How do you grip a protein surface that offers acid, grease and bare backbone all within a few ångströms? That is the problem posed by this patch on the DNA-binding domain of a Corynebacterium 6-O-methylguanine DNA methyltransferase. The glutamates E27, E31 and E92 carry negative charge, and R9 and R16 answer with positive charge. I13, M23 and P91 are hydrophobic, and the loop from L89 to E95 exposes backbone that can hydrogen-bond. A binder has to satisfy all of these at once.

The binder here is a nanobody, which reaches its target mainly through three loops, CDR1, CDR2 and CDR3. Residues are numbered sequentially along each chain, not by an antibody scheme. Everything below, structures and shifts in binding alike, comes from computation; no experiment has checked it.

The target sequence: MSSPELADRVLAIVARIPRGQVMTYGEVGAEAGCGPRQVGRIMRECGSEVAWWRVVRADGSSALAERARPHWLADGLPMRGERVDLRSLGPESPE

The starting nanobody: QVQLVESGGGLVQAGGSLRLSCAVSGRVLAGSVYGWFRQAPGKEREFVATITRILGKTLYADSVKGRFTISRDTAKNMVFLQMNSLKIEDTALYYCAVTRRGSGGARTNPSSYAYWGQGTQVTVSS

Modelled complex:
Amino acid sequence: MSSPELADRVLAIVARIPRGQVMTYGEVGAEAGCGPRQVGRIMRECGSEVAWWRVVRADGSSALAERARPHWLADGLPMRGERVDLRSLGPESPE
Amino acid sequence: QVQLVESGGGLVQAGGSLRLSCAVSGRVLAGSVYGWFRQAPGKEREFVATITRILGKTLYADSVKGRFTISRDTAKNMVFLQMNSLKIEDTALYYCAVTRRGSGGARTNPSSYAYWGQGTQVTVSS
């Protein structure tokens, strides 16, 4: 499934992440039909044309955190140290 | 906060069909997944079907493949489960659910879901 069609699906998903939200590599993979490692490879190879900073690790971190941080702040994302604070987003119980 | 309300359960003859509905209120994140689960008396809650929000990618338990279809209506904020060729073994309380933020795509495990409906009973008779 490392086909051009898979890469197109991954990039289309990332392009649809609203400002102020993020998805994890696993969440993108669930949409695209592949694993998080394969999402990561596609993002490294093809992700420069989309809002790549909106895809993060499960703990809110990124290998590109230094480059992502200005984008995260501009998006209004809640931060915890050098990470996006995933606990402050979404339909999870606030407590 | 997300709330879910299931409807459409009931008594049906084996071989028959039912369509379950789930009304979702509140804001569901792009990375979240909708799921149907079921629990029969004396058994653990088990995965039935899931559908993703952006591309509508589906996944089914082996026991229901080819008989059940999950779908969603994004405009009405509704999730559905069409159940055909029902068997006595399908008798259960059926739950609609939404994954917690950051679940990592683990969508068949009930522990990955943050919000649940109250359930709707499906009873299949011979």

At the start, the binder's CDR2 lies along the target's E31, with I54 and L55 reaching I13. L29 in CDR1 sits on the loop around P91, and R101 in CDR3 forms a salt bridge with E92. Each step below makes one or more replacements in the best design so far.

Would you be so kind as to tell me whether L55A + K57R, both in CDR2, makes the nanobody bind more tightly or more loosely than the starting design? More tightly, the prediction says, so both replacements are carried forward. L55 rested on the target's R9 and I13, while its backbone hydrogen-bonded to E31. A55 gives up the first two contacts but keeps the bond. K57 touched only G33, whereas the side chain of R57 also hydrogen-bonds to the backbone of E31 and A32. Arginine can make more hydrogen bonds than lysine, which may help, though the two changes came together.

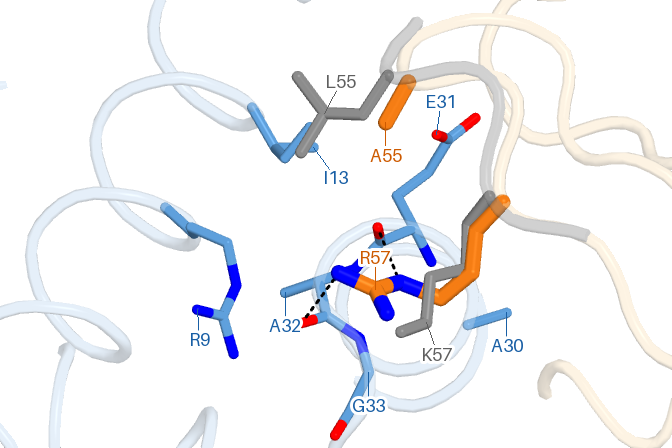
L55A and K57R near the target's R9, I13, A30, E31, A32 and G33, with the old side chains in gray, the new ones in orange and the target's residues in blue. Here and below, any dashes link polar atoms that lie close in one sampled model; the text counts only contacts that most of the models share.

Would you keep I54L + G105D, one replacement in CDR2 and one in CDR3, or drop it? Keep it; binding is predicted to improve, and this becomes the best design so far. L54 still lies against the target's R16, M23 and E31 and keeps its backbone bonds to R16 and E31, but it leaves I13. G105 only grazed the target, and D105 makes no lasting contact at all. S103 also loses a backbone bond to E27. The contacts don't explain the gain.

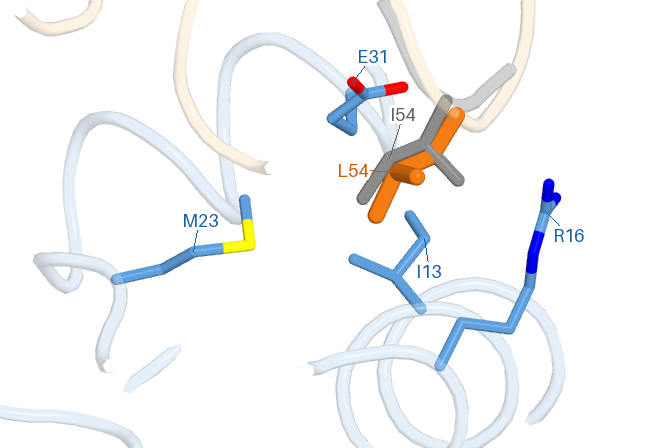
I54L beside the target's I13, R16, M23 and E31.

Can you tell me, please, whether binding gets better or worse with G31S + R100W + G102R, the first in CDR1 and the others in CDR3? Much worse, most likely, so the best design so far stands. S31 settles on the target's M23 and E27, which G31 had only brushed. W100 gains P91 but loses the side-chain bond that R100 made to the backbone of R87. G102 had a backbone bond to E27, and R102 merely grazes that residue. The new side chains are all larger, so crowding is a plausible cause, but nothing here singles one out.

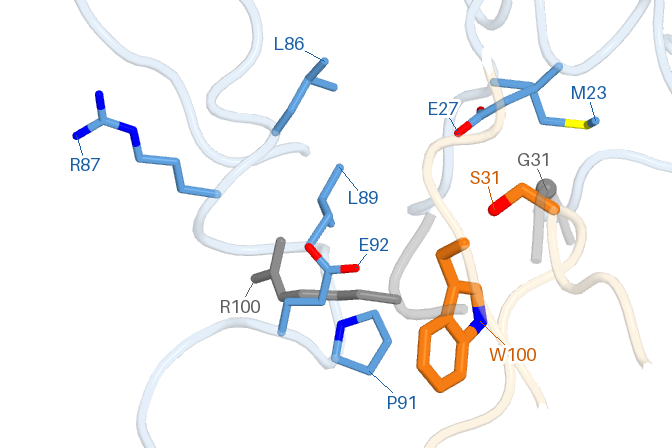
G31S and R100W near the target's M23, E27, L86, R87, L89, P91 and E92.

Does R53W + L54I + R57K, all in CDR2, confer improved recognition of the target? No; recognition is predicted to be about the same, and the three are not carried forward. W53 keeps the backbone bond to the target's E31 that R53 had. I54 regains I13 while holding R16, M23 and E31. K57 stays on G33 but gives up A32. Leucine and isoleucine are similar in size and greasiness, which fits the small effect, though gains and losses among the three could also be cancelling out.

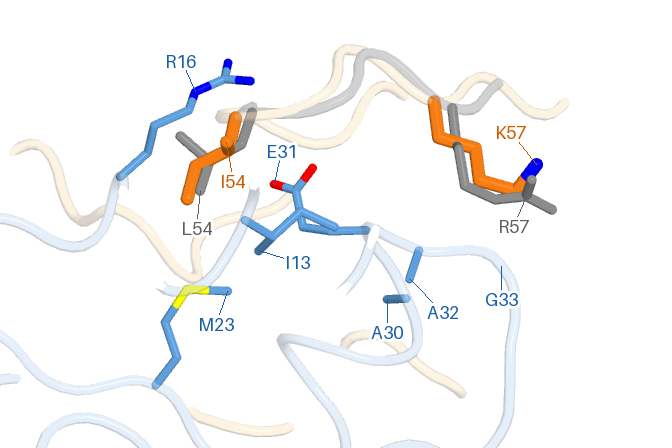
L54I and R57K near the target's I13, R16, M23, A30, E31, A32 and G33.

Does the design lose affinity for the target with L29Y + G31S, both in CDR1? Yes, some affinity is expected to be lost, and neither replacement is kept. Y29 still lies on the target's L89, G90 and P91, as L29 did, but no longer on Q21. S31 again picks up M23 and E27, and neighboring A30 gains P18. The list of contacts is hardly poorer, so it doesn't explain the loss.

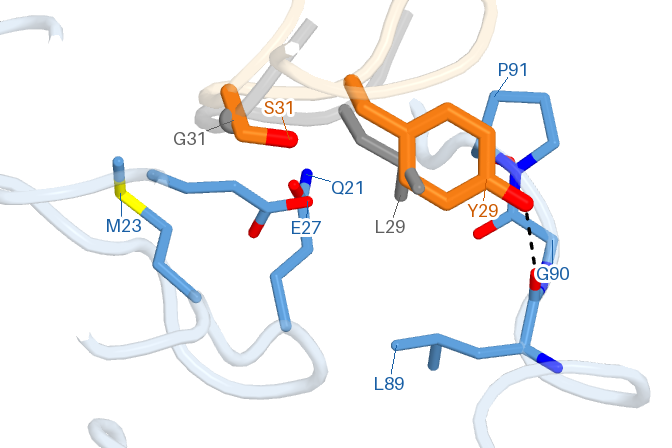
L29Y and G31S near the target's Q21, M23, E27, L89, G90 and P91.

How would you describe the impact of A55V + R100T + G104L, one replacement in CDR2 and two in CDR3? Negative, most likely, so the best design so far is unchanged. V55 keeps everything A55 had, namely the backbone bond to the target's E31 and contact with it. T100 loses R100's side-chain bond to the backbone of R87, probably because threonine is too short to reach. L104 finds A58, where G104 only grazed A30, but elsewhere L54 lets go of M23.

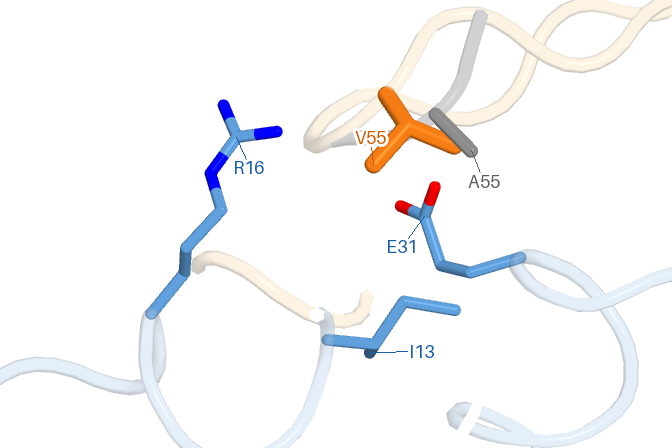
A55V beside the target's I13, R16 and E31.

Is the nanobody with L29S + S32V + G104A, two replacements in CDR1 and one in CDR3, likely to hold the target more tightly or more loosely than the best design so far? More tightly, according to the model, and all three are carried forward. L29 covered the target's Q21, L89, G90 and P91. S29 swaps that for hydrogen bonds to the backbone of P91. V32 now rests on P91, where S32 had no lasting contact, and A104 settles on E27. A greasy valine suits a proline, so V32 may contribute, but the step doesn't separate the three.

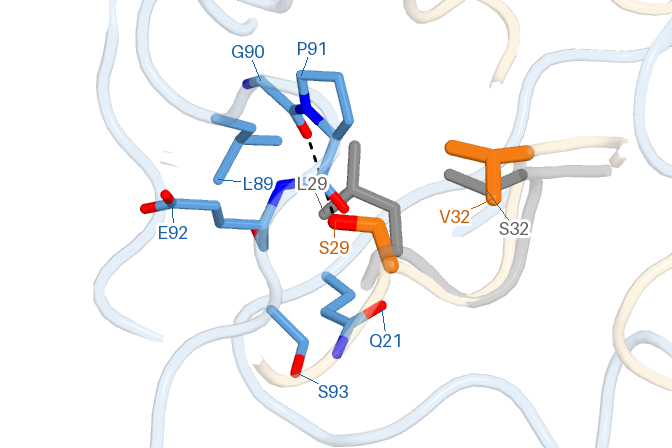
L29S and S32V near the target's Q21, L89, G90, P91, E92 and S93.

Would you keep or drop R53K + L54Q, side by side in CDR2? Drop it; binding is predicted to suffer. K53 makes the same backbone bond to the target's E31 as R53 did. Q54 keeps its own backbone bond to E31, but it loses the one to R16 along with contact to I13, R16 and M23. A polar glutamine is probably a poor match for the greasy I13 and M23.

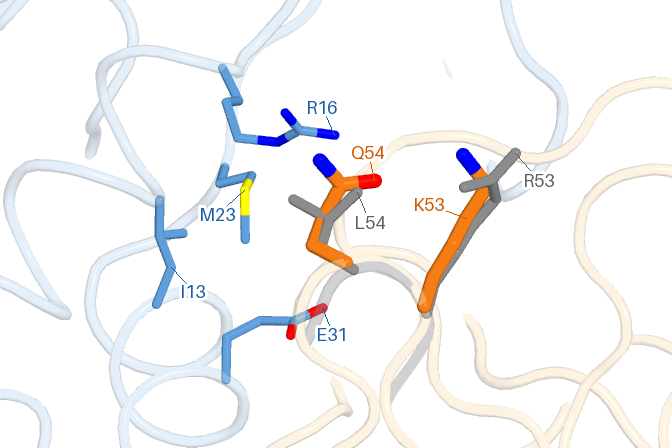
R53K and L54Q beside the target's I13, R16, M23 and E31.

Does binding get worse or better with T99S + S103D + S112D, all in CDR3? Worse, most likely, so none of them is kept. D103 looks busy: its side chain bonds to the target's T24 and to the backbone of G26, and it touches A58. Yet A104 loses E27, D105 loses G26 and R107 loses A30. S99 grazes P91 just as T99 did, and position 112 makes no steady contact either way. A new negative charge near E27 may be unwelcome.

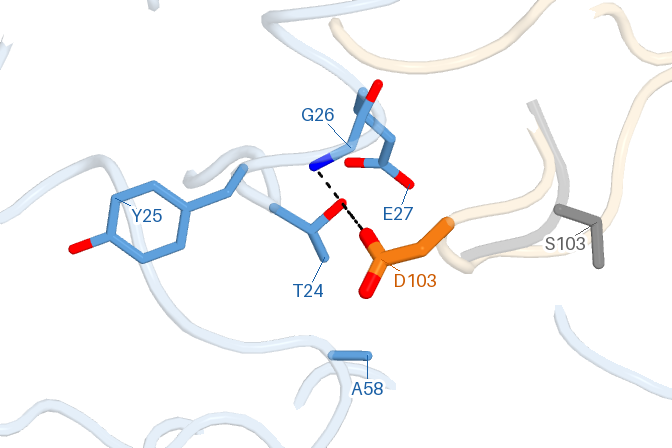
S103D near the target's T24, Y25, G26, E27 and A58, with the old binder laid onto the new pose.

Does A55F + T99F + R107V, one replacement in CDR2 and two in CDR3, improve recognition of the target? No, recognition is predicted to worsen greatly, and the best design so far stays in place. F55 keeps its backbone bond to the target's E31 and spreads over A12, I13 and R16. F99 loses T99's light touch on P91, and V107 loses R107's contact with A30. Over in CDR1, S29 drops its backbone bond to P91. Phenylalanine is far bulkier than alanine, so F55 may be pushing the binder out of place, though it did not act alone.

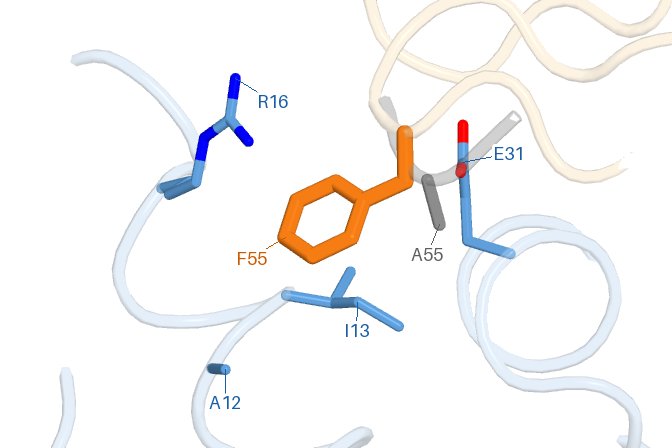
A55F near the target's A12, I13, R16 and E31.

Does the nanobody lose affinity with R27M + V28S, at the start of CDR1? Yes, a large loss is predicted, and both are dropped. R27 had a backbone-to-backbone hydrogen bond with the target's S93, and M27 has no steady contact. S28 finds L89, where V28 only brushed P91 and S93. The damage spreads: V2 loses E92, S29 loses its bond to P91, and V32 leaves P91. The binder's whole hold on this loop seems to loosen, but the step can't say which replacement started it.

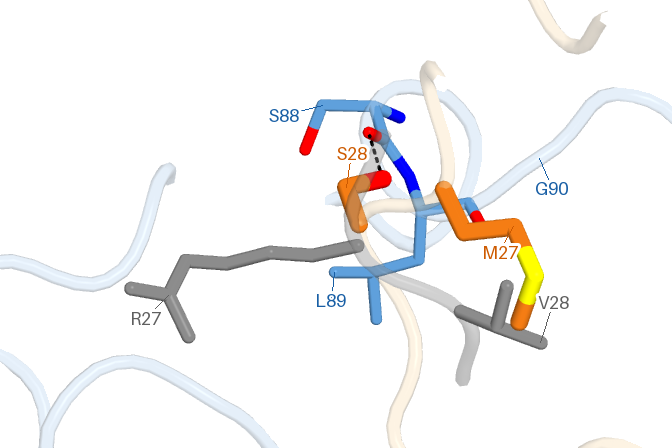
R27M and V28S near the target's S88, L89 and G90, with the old binder laid onto the new pose.

What is the likely impact on binding of S103D + A106S, both in CDR3? Negative, by prediction, so the design goes on without them. S103 grazed the target's E27, and D103 makes no lasting contact. Position 106 touches nothing steadily before or after. With so little contact lost, the interface explains little. Still, this is the second losing set to contain S103D, which puts that replacement under suspicion.

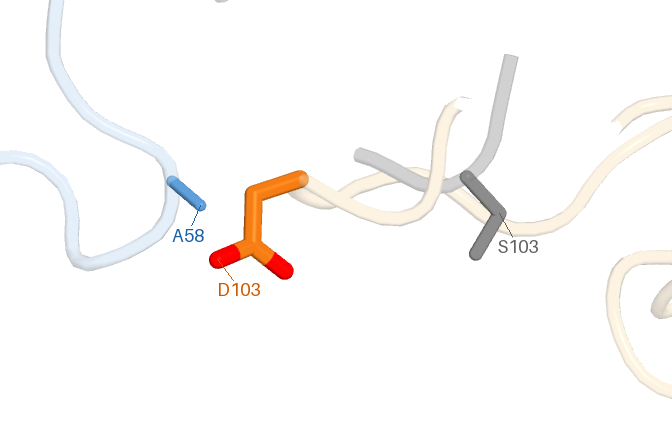
S103D near the target's A58, with the old binder laid onto the new pose.

With S29I + R100K + S103G, the first in CDR1 and the rest in CDR3, would you expect tighter or looser binding than in the best design so far? Neither; the model expects it to bind about as well, and the three are not carried forward. I29 trades S29's hydrogen bonds to the target's P91 for greasy contact with the same residue. K100 and G103 each give up only a light touch on E27. An isoleucine against a proline is a reasonable substitute for hydrogen bonds, which may be why little changes.

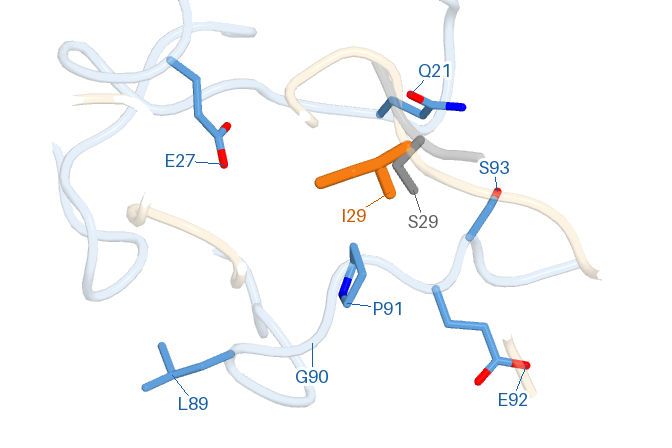
S29I near the target's Q21, E27, L89, G90, P91, E92 and S93.

Keep or drop T52D + Y115F, one in CDR2 and one in CDR3? Drop it; binding is predicted to suffer badly. T52 hydrogen-bonded to the target's E31 and rested on A30 and E31, while Y115 lay on P91. With the replacements, the model can't place the binder reliably, so there are no new contacts to trust. A likely reason is charge: D52 would set one negative side chain against another, E31.

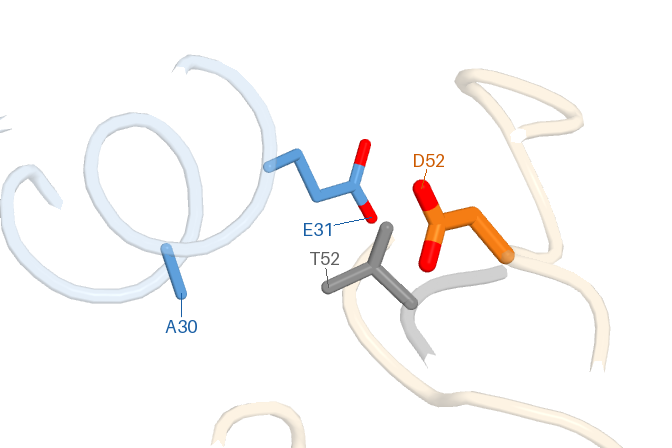
T52D beside the target's A30 and E31.

Would you expect binding to improve or suffer with S29I + R57M + R100I, one replacement in each CDR? It suffers greatly, most likely, and the best design so far holds. I29 loses S29's bonds to the target's P91 and leans on G90. M57 only skims the residues around E31, whereas R57 hydrogen-bonded to the backbone of E31 and A32. I100 loses a light touch on E27. Methionine has neither arginine's charge nor its hydrogen bonds, so R57M is a reasonable suspect, though not an isolated one.

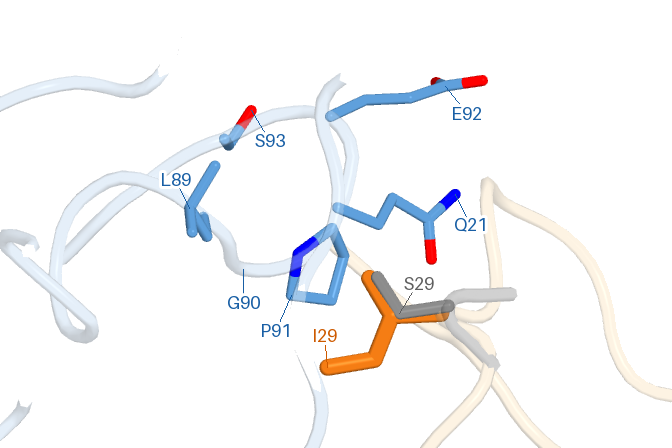
S29I near the target's Q21, L89, G90, P91, E92 and S93.

Does V33A + T99S + S112D, with one replacement in CDR1 and two in CDR3, confer improved recognition? Yes, recognition is predicted to improve, and all three are carried forward. None of them gains a steady contact: positions 33 and 112 have none before or after, and S99 grazes the target's P91 as T99 did. The shifts are elsewhere. R101 now reaches E27 and A104 reaches G26, while L54 leaves I13 and R57 loses its bond to the backbone of E31. Why this comes out ahead is not clear from the contacts.

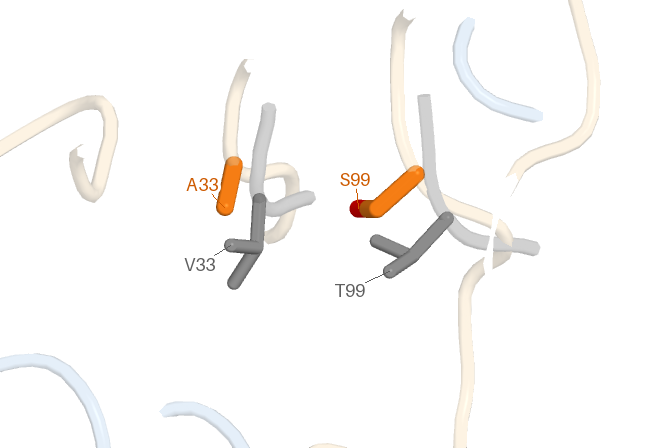
V33A and T99S, with no target residue close enough to be drawn.

Is affinity lost with S29L + V32S + L54I, two replacements in CDR1 and one in CDR2? Yes, a great deal of it, the model predicts, so all three are dropped. L29 covers the target's Q21 and L89 but lacks S29's backbone bond to P91. S32 leaves P91, where V32 sat. I54 gains I13 and M23 but loses its backbone bond to R16. R27 also lets go of S93. Polar serine is probably a weaker partner for P91 than valine, though the blame can't be divided.

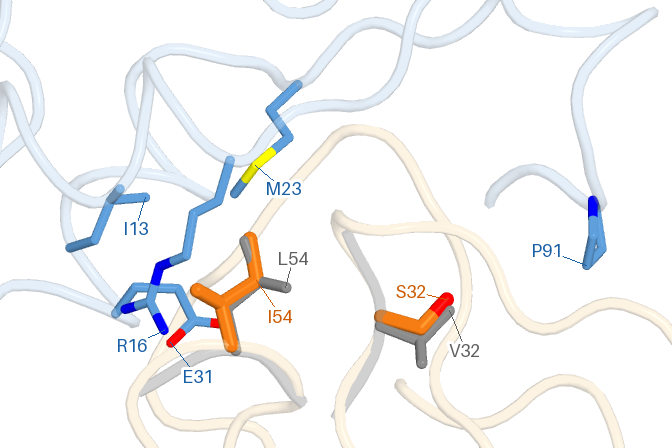
V32S and L54I near the target's I13, R16, M23, E31 and P91.

How would you describe the impact of V32A + R57K + G102P, one replacement in each CDR? Strongly negative, most likely, and none is kept. A32 only grazes the target's P91, K57 loses the side-chain bond to the backbone of A30, and P102 loses the backbone bonds that G102 made to T24 and E27. Proline has no backbone N–H to offer once it sits in a chain, so G102P may well be costly, but the other two also lose contacts.

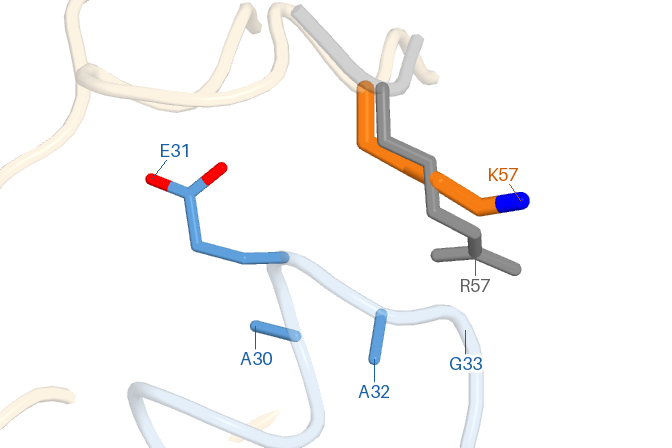
R57K near the target's A30, E31, A32 and G33.

Does G31P + R53K + A55G, one replacement in CDR1 and two in CDR2, give tighter or looser binding than the best design so far? Far looser, the prediction says, so that design stays as it was. P31 settles on the target's M23, but next to it A30 loses its backbone bond to Q21. K53 keeps R53's backbone bond to E31. G55 loses the bond A55 made there, though G56 picks one up, and L54 loses its bond to R16. Proline is rigid and glycine flexible, so the two loops may both have changed shape.

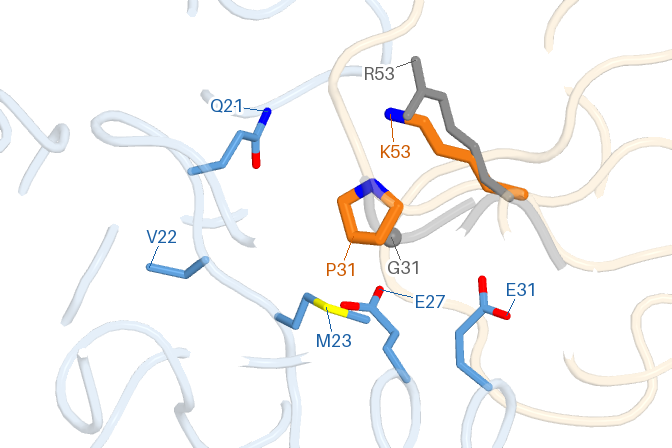
G31P and R53K near the target's Q21, V22, M23, E27 and E31.

The best design overall is therefore the one carrying L29S, S32V, V33A, I54L, L55A, K57R, T99S, G104A, G105D and S112D, and it is predicted to bind far better than the starting nanobody.

The final sequence: QVQLVESGGGLVQAGGSLRLSCAVSGRVSAGVAYGWFRQAPGKEREFVATITRLAGRTLYADSVKGRFTISRDTAKNMVFLQMNSLKIEDTALYYCAVSRRGSADARTNPSDYAYWGQGTQVTVSS

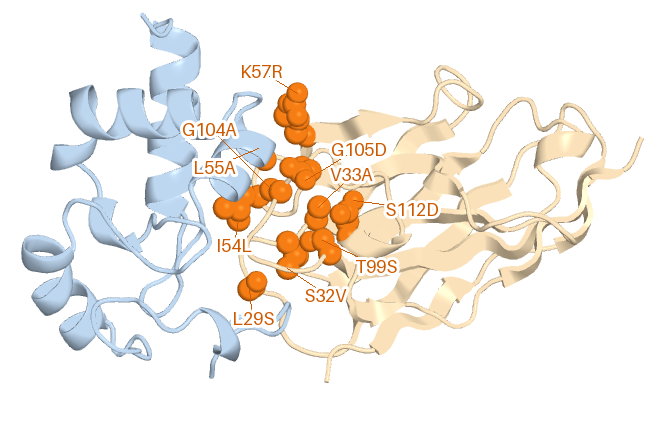
The whole final complex, with the target in pale blue, the binder in pale orange and the side chains that differ from the start as orange spheres.

What does this target want from a binder? Around E31, the predictions favor a closely fitted CDR2. Position 52 wants a small, uncharged side chain that can hydrogen-bond, and threonine does this. Position 54 wants a greasy one: leucine and isoleucine came out level in one set, while glutamine arrived with a loss. Position 55 seems to want alanine, since valine, phenylalanine and glycine all came in losing sets. Position 57 favors a long, positively charged side chain, with arginine the safest choice and lysine less certain.

Along the loop from L89 to S93, the binder's R27 and S29 supply backbone bonds and V32 supplies grease for P91. Isoleucine at 29 gave one draw and one heavy loss, so serine there is a preference, not a rule. Glycine at 31 looks worth keeping, as serine and proline appeared only in losing sets.

In CDR3, R101 makes a salt bridge with E27 in the final model, and no step tested it. G102 makes backbone bonds that larger residues did not keep, and A104 fits where leucine came with a loss. Position 100 seems to tolerate lysine better than tryptophan, isoleucine or threonine, again judging from mixed sets.

Above all, be wary of negative charge facing the target's glutamates, as the sets with T52D and S103D suggest. That is not a ban on acids everywhere, because D105 and D112 both arrived with predicted gains. And count contacts with caution: several replacements added them and still came with weaker predicted binding.